# Substitutions in a nanobody modelled against Os02g0438200

The target was the Os02g0438200 protein from Poaceae, possibly a single domain of it: MDGESQTSKLSCEHMYSWYFTREELEKFSPSRKDGITEIMESEIRQLYCSFIRDVGIRLKLPQMTIATAIMFCHRFYLYQSLAKNGWQTIATVCIFLASKVEDTPCPLDQVIRVAYGTMYRRDPATARRIHQKTTT

The starting nanobody, numbered sequentially rather than by an antibody scheme: QVQLVESGGGLVQAGGSLRLSCAASGFTFGIHDIYWYRQAPGKEREWVAAIDFTGGKTEYADSVKGRFTISRDNAKNTVYLQMNSLKPEDTAVYYCYVYYRGSYWGQGTQVTVSA

A model of the two together, with the target as the first chain:
Amino acid sequence: MDGESQTSKLSCEHMYSWYFTREELEKFSPSRKDGITEIMESEIRQLYCSFIRDVGIRLKLPQMTIATAIMFCHRFYLYQSLAKNGWQTIATVCIFLASKVEDTPCPLDQVIRVAYGTMYRRDPATARRIHQKTTT
Amino acid sequence: QVQLVESGGGLVQAGGSLRLSCAASGFTFGIHDIYWYRQAPGKEREWVAAIDFTGGKTEYADSVKGRFTISRDNAKNTVYLQMNSLKPEDTAVYYCYVYYRGSYWGQGTQVTVSA
Repeated sequence: MDGESQTSKLSCEHMYSWYFTREELEKFSPSRKDGITEIMESEIRQLYCSFIRDVGIRLKLPQMTIATAIMFCHRFYLYQSLAKNGWQTIATVCIFLASKVEDTPCPLDQVIRVAYGTMYRRDPATARRIHQKTTT
Repeated sequence: QVQLVESGGGLVQAGGSLRLSCAASGFTFGIHDIYWYRQAPGKEREWVAAIDFTGGKTEYADSVKGRFTISRDNAKNTVYLQMNSLKPEDTAVYYCYVYYRGSYWGQGTQVTVSA
């Protein structure tokens, strides 16, 4: 039974296709130009959506903030390639940005700490990349 | 069903080399970044190296940079860690790791570097 997985995929893909026009999705696919197939894009979208939900729940963020973070991540990858921008870093940045935008702020250090705890990461380079990509 | 199996560990003298392998199954290997960690007795598990799913981007902890090389073969669903110029400080259990809707670790392979 993969109902939760299918439900998460369905929610993620509905938001993605509901928010963006067909032309935006097709014309602006830098990942496809880097050799990432549509199937791979869809699977990676499921991964970062699941991750954003996990981290958001652990941070006790409202569902609206979690949804905004997912939308920011979808929008980012309309214009940037998954091959050149690791989804783990981008998803973490999107959570932080969404918390500020939705007036449910979390300190960046806490967002990073919880994200690292969720995916058990201890590498300093990822922390530096996350700091560099945040625009506060 | 996600499974990671490390192999290639053993006893080696300082200055020697080992090549570790991590065989993966139960998930779509070709879209996942893979990580090596290690844990010495009485210490916290520490990150060693990472490779992105394209294989084009690698990262290393400062303590191993220049000595270790991470690589992957997506056709074989396998990640490798080539460890050169080994030091006694490299003695640890080495684990591969993936995030796939949760954290997944291999069972680990012991690397022991004698003086």

All structures and effects on binding described here were computed from models of the interface, not measured.

## G30S

When introduced into this binder, G30S had no appreciable effect on predicted binding to the target. G30, in CDR1, only grazed target M40, and serine did the same. Elsewhere, binder framework residue R45 lost its contact with target Y120, at no evident cost. Position 30 seemed peripheral enough to accept a small polar side chain without making use of it. The starting design remained the parent.

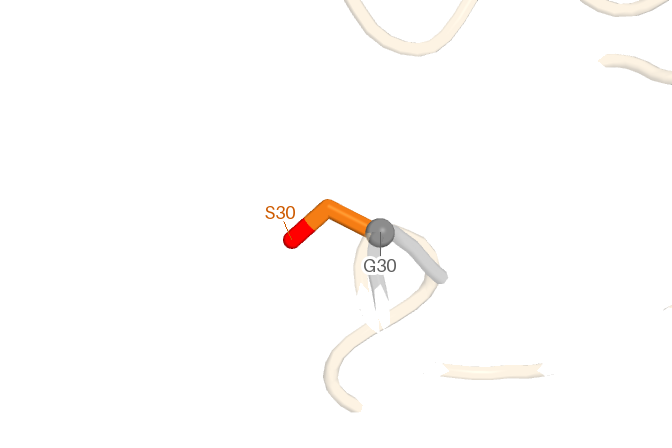
The G30S site, with no target residue near enough to draw; close-ups show the old side chain in gray, the new one in orange and target residues in blue. Each close-up shows one of several predicted models, with close polar atoms joined by dashes; the description keeps to bonds found in a majority of the models.

## D33T

Per the model, D33T probably lowered affinity for the target by a wide margin. D33, in CDR1, had formed a hydrogen bond with target Q88, whereas the threonine candidate could not be placed reliably on the target. A carboxylate is a good acceptor for a glutamine amide, and a neutral, β-branched threonine may have been unable to stand in for it. The substitution was dropped.

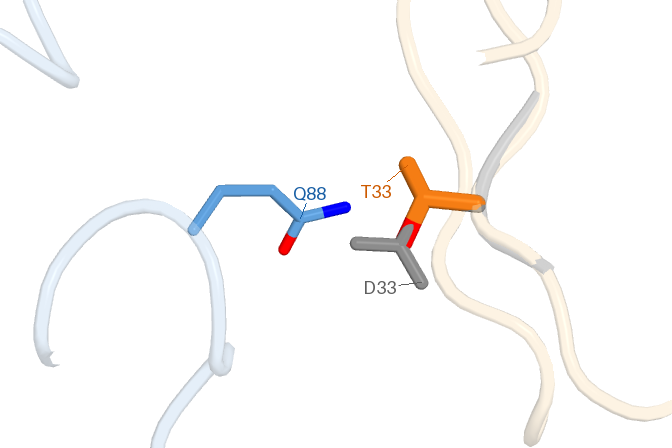
D33T beside target Q88, with the candidate laid onto the parent's pose.

## Y97L

For the Y97L candidate, binding was expected to be weaker than the parent's. Y97, in CDR3, had rested against target M119 and Y120 and hydrogen-bonded to the backbone of M119. With leucine there, the binding geometry became uncertain. Leucine is hydrophobic but has neither a flat ring nor a hydroxyl, which suggested that the site needed more than nonpolar bulk. The parent kept its tyrosine.

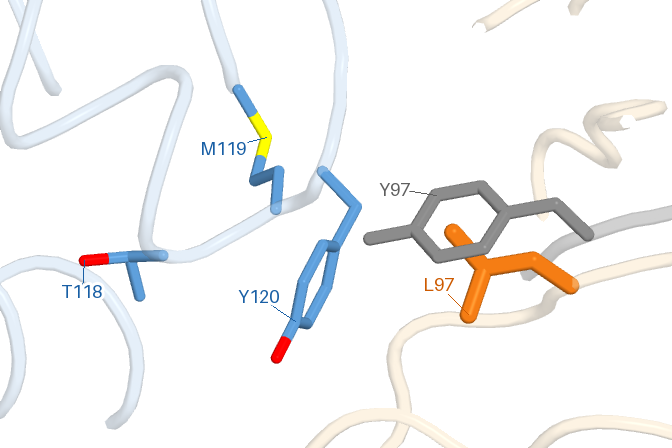
Y97L with target T118, M119 and Y120.

## D33E and Y97N

Bearing D33E and Y97N, the binder was predicted to bind the target less strongly. Both the bond from binder D33 to target Q88 and the hold of binder Y97 on target M119 and Y120 were at stake, and no dependable pose emerged. Glutamate keeps the charge of aspartate but carries it farther out, while asparagine can form hydrogen bonds but lacks the reach and surface of tyrosine. The loss could not be divided between the two, and neither was retained.

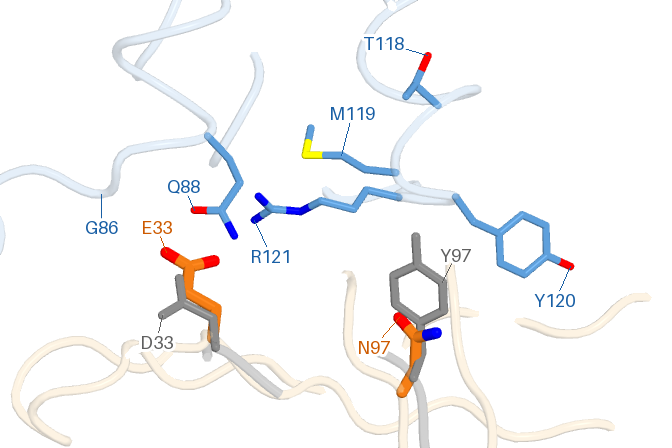
D33E and Y97N with target G86, Q88, T118, M119, Y120 and R121.

## Y99E

The Y99E candidate was computed to bind the target far less strongly than the parent. Y99, in CDR3, had nestled among target F51, W87, T118 and M119 and formed a hydrogen bond with target D54. The model found no convincing placement for the glutamate candidate. Removing the ring from a largely hydrophobic pocket, and bringing a negative charge near an aspartate, could both have contributed. The parent was unchanged.

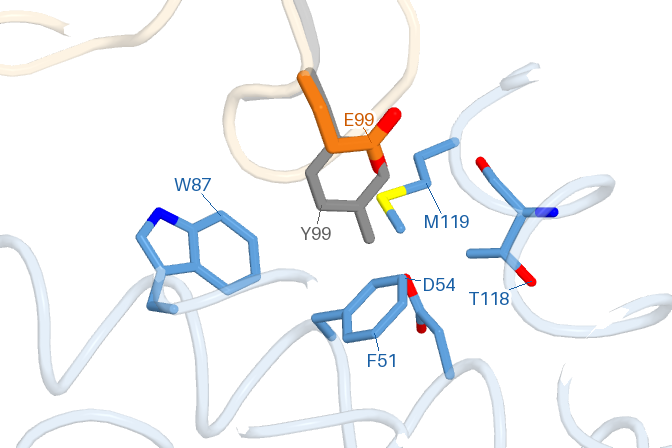
Y99E laid onto the parent's pose, among target F51, D54, W87, T118 and M119.

## I31V and H32N

Introduced together, I31V and H32N improved predicted binding to the target. In CDR1, V31 preserved the contacts that isoleucine had made with the helical target residues M40, E43 and I44. H32 had leaned on target L47, which asparagine only brushed. Binder E59 also came near the like charge of target D123.

These contacts did not account for the gain. Smaller side chains may have let the loop settle more comfortably against the helix, but neither substitution could be credited alone. This candidate became the parent.

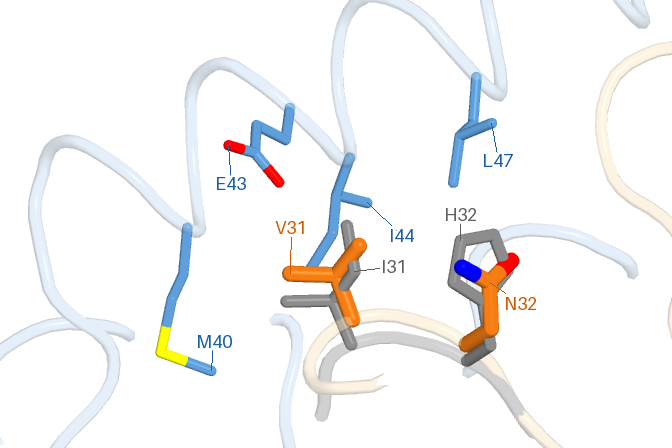
I31V and H32N with target M40, E43, I44 and L47.

## Y99W

Per the model, Y99W probably boosted affinity for the target. Tryptophan kept the tyrosine's contacts with target F51, W87 and M119 and extended to L47 and S50. The hydrogen bond to target D54 gave way to one with the backbone of target T118.

The larger indole plausibly filled the pocket better while still supplying a hydrogen-bond donor. Given the earlier glutamate result, aromatic surface looked more important than the particular bond to D54. Y99W was carried forward alongside V31 and N32.

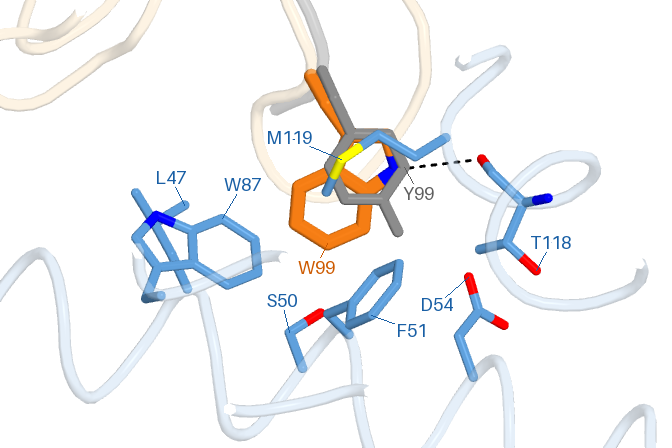
Y99W with target L47, S50, F51, D54, W87, T118 and M119.

## N32A

For the N32A candidate, binding was expected to be stronger than the parent's. N32 had made only a glancing contact with target L47, and alanine made no persistent contact at all, so no new interaction at this position explained the gain. A polar amide beside a leucine may have been a liability, or a smaller residue may have suited the shape of CDR1. Either reading agreed with the earlier move away from histidine. A32 joined V31 and W99 in the new parent.

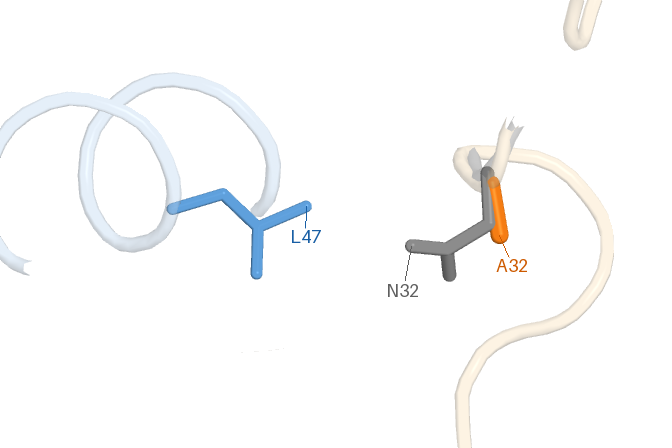
N32A next to target L47.

## E59A

Bearing E59A, the binder was predicted to bind with essentially unchanged strength. E59, in CDR2, had formed a salt bridge with target R129 while lying close to the negative charge of target D123. Alanine removed attraction and repulsion together, and the two may have roughly cancelled. Elsewhere, binder Y37 gained contact with target R122, and binder K57 met target K84 and hydrogen-bonded to its backbone, which could also have compensated. The parent retained E59.

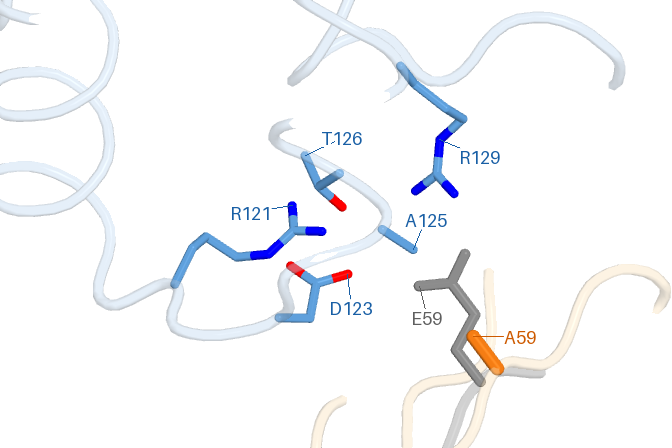
E59A with target R121, D123, A125, T126 and R129.

## I34F and G56T

The candidate with I34F and G56T was computed to bind about as strongly as the parent. Neither position 34 in CDR1 nor position 56 in CDR2 touched the target consistently, before or after substitution. The added bulk apparently lay where it neither helped nor obstructed recognition. The pair was not carried forward.

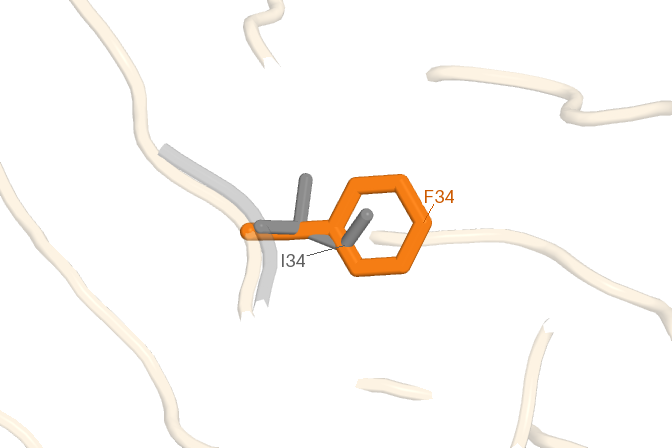
The I34F site, where no target residue lies close enough to be drawn.

## W99I

When introduced into the parent, W99I severely impaired predicted binding. W99 had lain against target S50, F51, W87 and M119 and bonded to the backbone of T118, but the isoleucine candidate had no well-defined pose. Unlike glutamate, isoleucine brought no charge, so hydrophobicity alone appeared insufficient. The pocket seemed to favor a broad ring with a hydrogen-bond donor, which tyrosine and tryptophan both offered. W99 stayed.

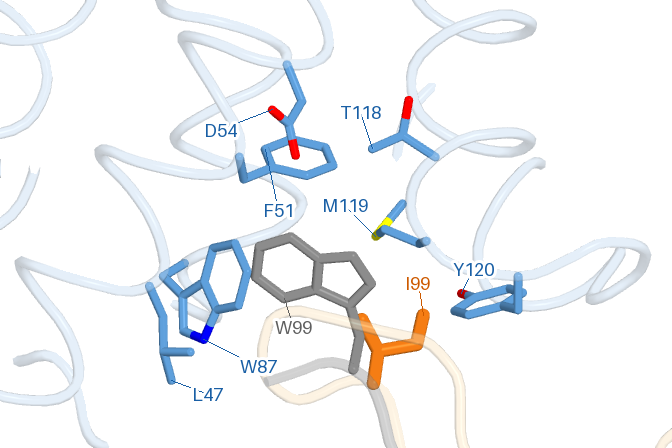
W99I with target L47, F51, D54, W87, T118, M119 and Y120.

## V31A and Y97W

Per the model, V31A with Y97W probably lowered affinity sharply. Where V31 had fitted against target M40, E43 and I44, alanine only skimmed these residues and L47. W97 still lay against target M119 and Y120 but lacked the tyrosine's hydrogen bond to the M119 backbone. Binder R101 also came near the positive charge of target K9.

Looser packing, the missing bond and the repulsion could each have contributed, and the effects of the two substitutions could not be separated. Neither was kept.

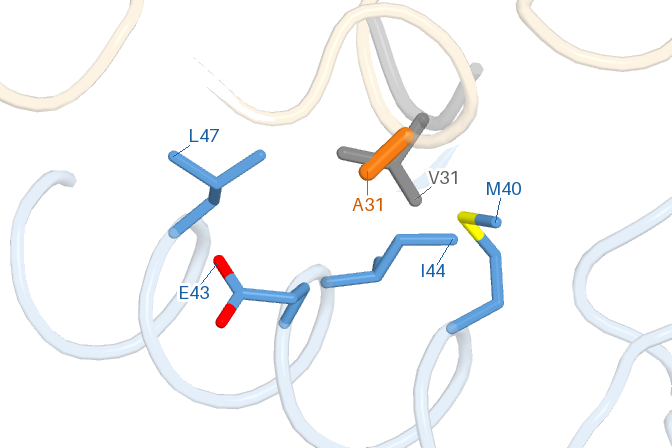
V31A with target M40, E43, I44 and L47.

## V31L and W99Q

For the candidate with V31L and W99Q, binding was expected to be much weaker than the parent's. V31 had covered target M40, E43 and I44, and W99 had occupied the pocket by target F51, W87 and M119. After the substitutions, the model could not settle on an arrangement. Glutamine can donate a hydrogen bond but has no ring, so the result matched the other non-aromatic residues at position 99. It said little about leucine at position 31. The parent stood.

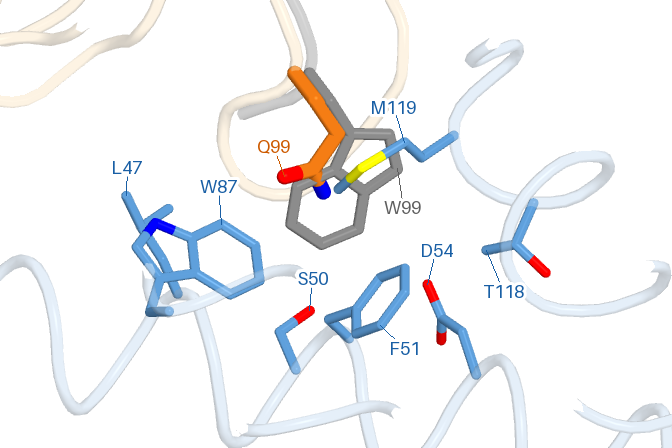
W99Q laid onto the parent's pose, with target L47, S50, F51, D54, W87, T118 and M119.

## G30N

Bearing G30N, the binder was predicted to bind about as strongly as before. Asparagine, like glycine and serine, made only marginal contact with target M40. Binder K57 gained hydrogen bonds to the backbone of target A83 and K84, without a net benefit. Position 30 again appeared tolerant of a small polar residue, and the parent kept its glycine.

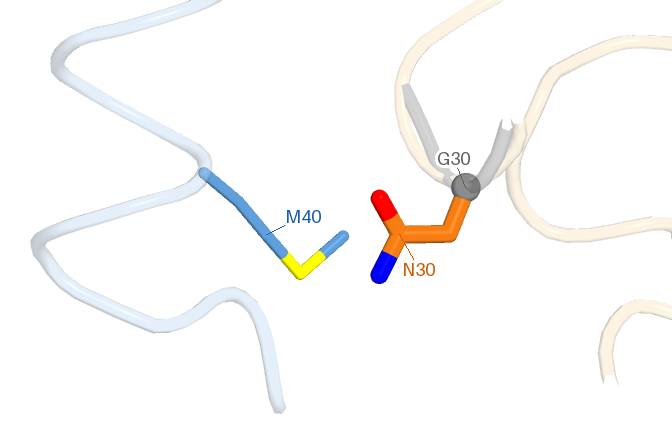
G30N near target M40.

## T28H

The T28H candidate was computed to bind on a par with the parent. T28, in CDR1, had rested against target E43, and histidine kept that contact while adding a hydrogen bond. At the same time, binder Y100 lost the bond it made to E43 in the parent. The glutamate may simply have exchanged one donor for another, and T28 was retained.

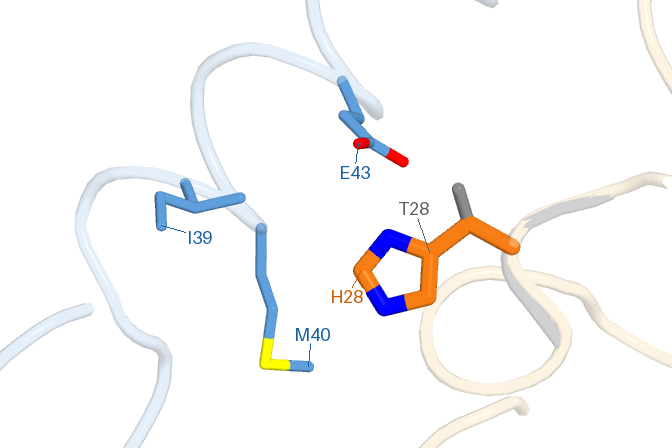
T28H with target I39, M40 and E43.

## The resulting design

The best design arose from the N32A candidate and differed from the start by I31V, H32A and Y99W. It was predicted to bind far better than the starting nanobody, although its modelled interface was only moderately confident.

Its sequence was: QVQLVESGGGLVQAGGSLRLSCAASGFTFGVADIYWYRQAPGKEREWVAAIDFTGGKTEYADSVKGRFTISRDNAKNTVYLQMNSLKPEDTAVYYCYVWYRGSYWGQGTQVTVSA

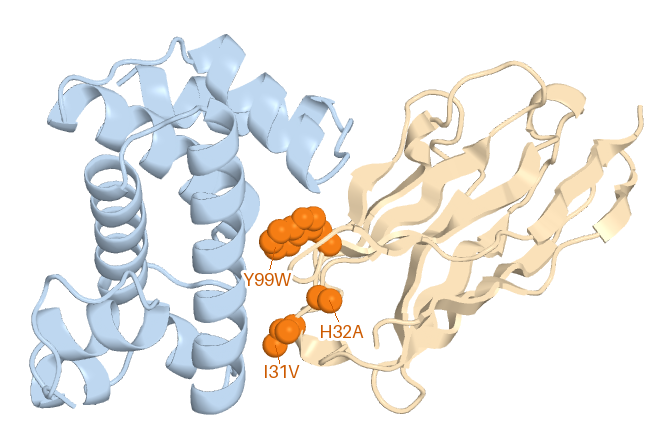
The whole final complex, with the target in pale blue, the binder in pale orange and the side chains that differ from the start as orange spheres.

## What the predictions favor

The predictions favored a large aromatic residue with a hydrogen-bond donor at binder position 99, in the pocket formed by target F51, W87 and M119. Tryptophan did best and tyrosine served, whereas every candidate with a non-aromatic residue there fared far worse. Tyrosine was preferred at position 97, where it combined ring packing with a bond to the target M119 backbone. Aspartate was preferred at position 33, facing target Q88.

Along the target helix from M40 to L47, the favored combination was a compact branched hydrophobe at binder position 31 and a small residue at 32. Valine's own contribution was never isolated, but alanine at 32 outperformed asparagine. Binder Y35, Y37, W47, F53, Y100 and W105 supplied further aromatic contacts, though their importance was not tested.

The substitutions tried at binder positions 28, 30, 34, 56 and 59 made little difference, even when a hydrogen bond was added or a salt bridge removed. The predictions argued chiefly against giving up the ring at 99 or replacing Y97 or D33, and favored keeping position 32 small.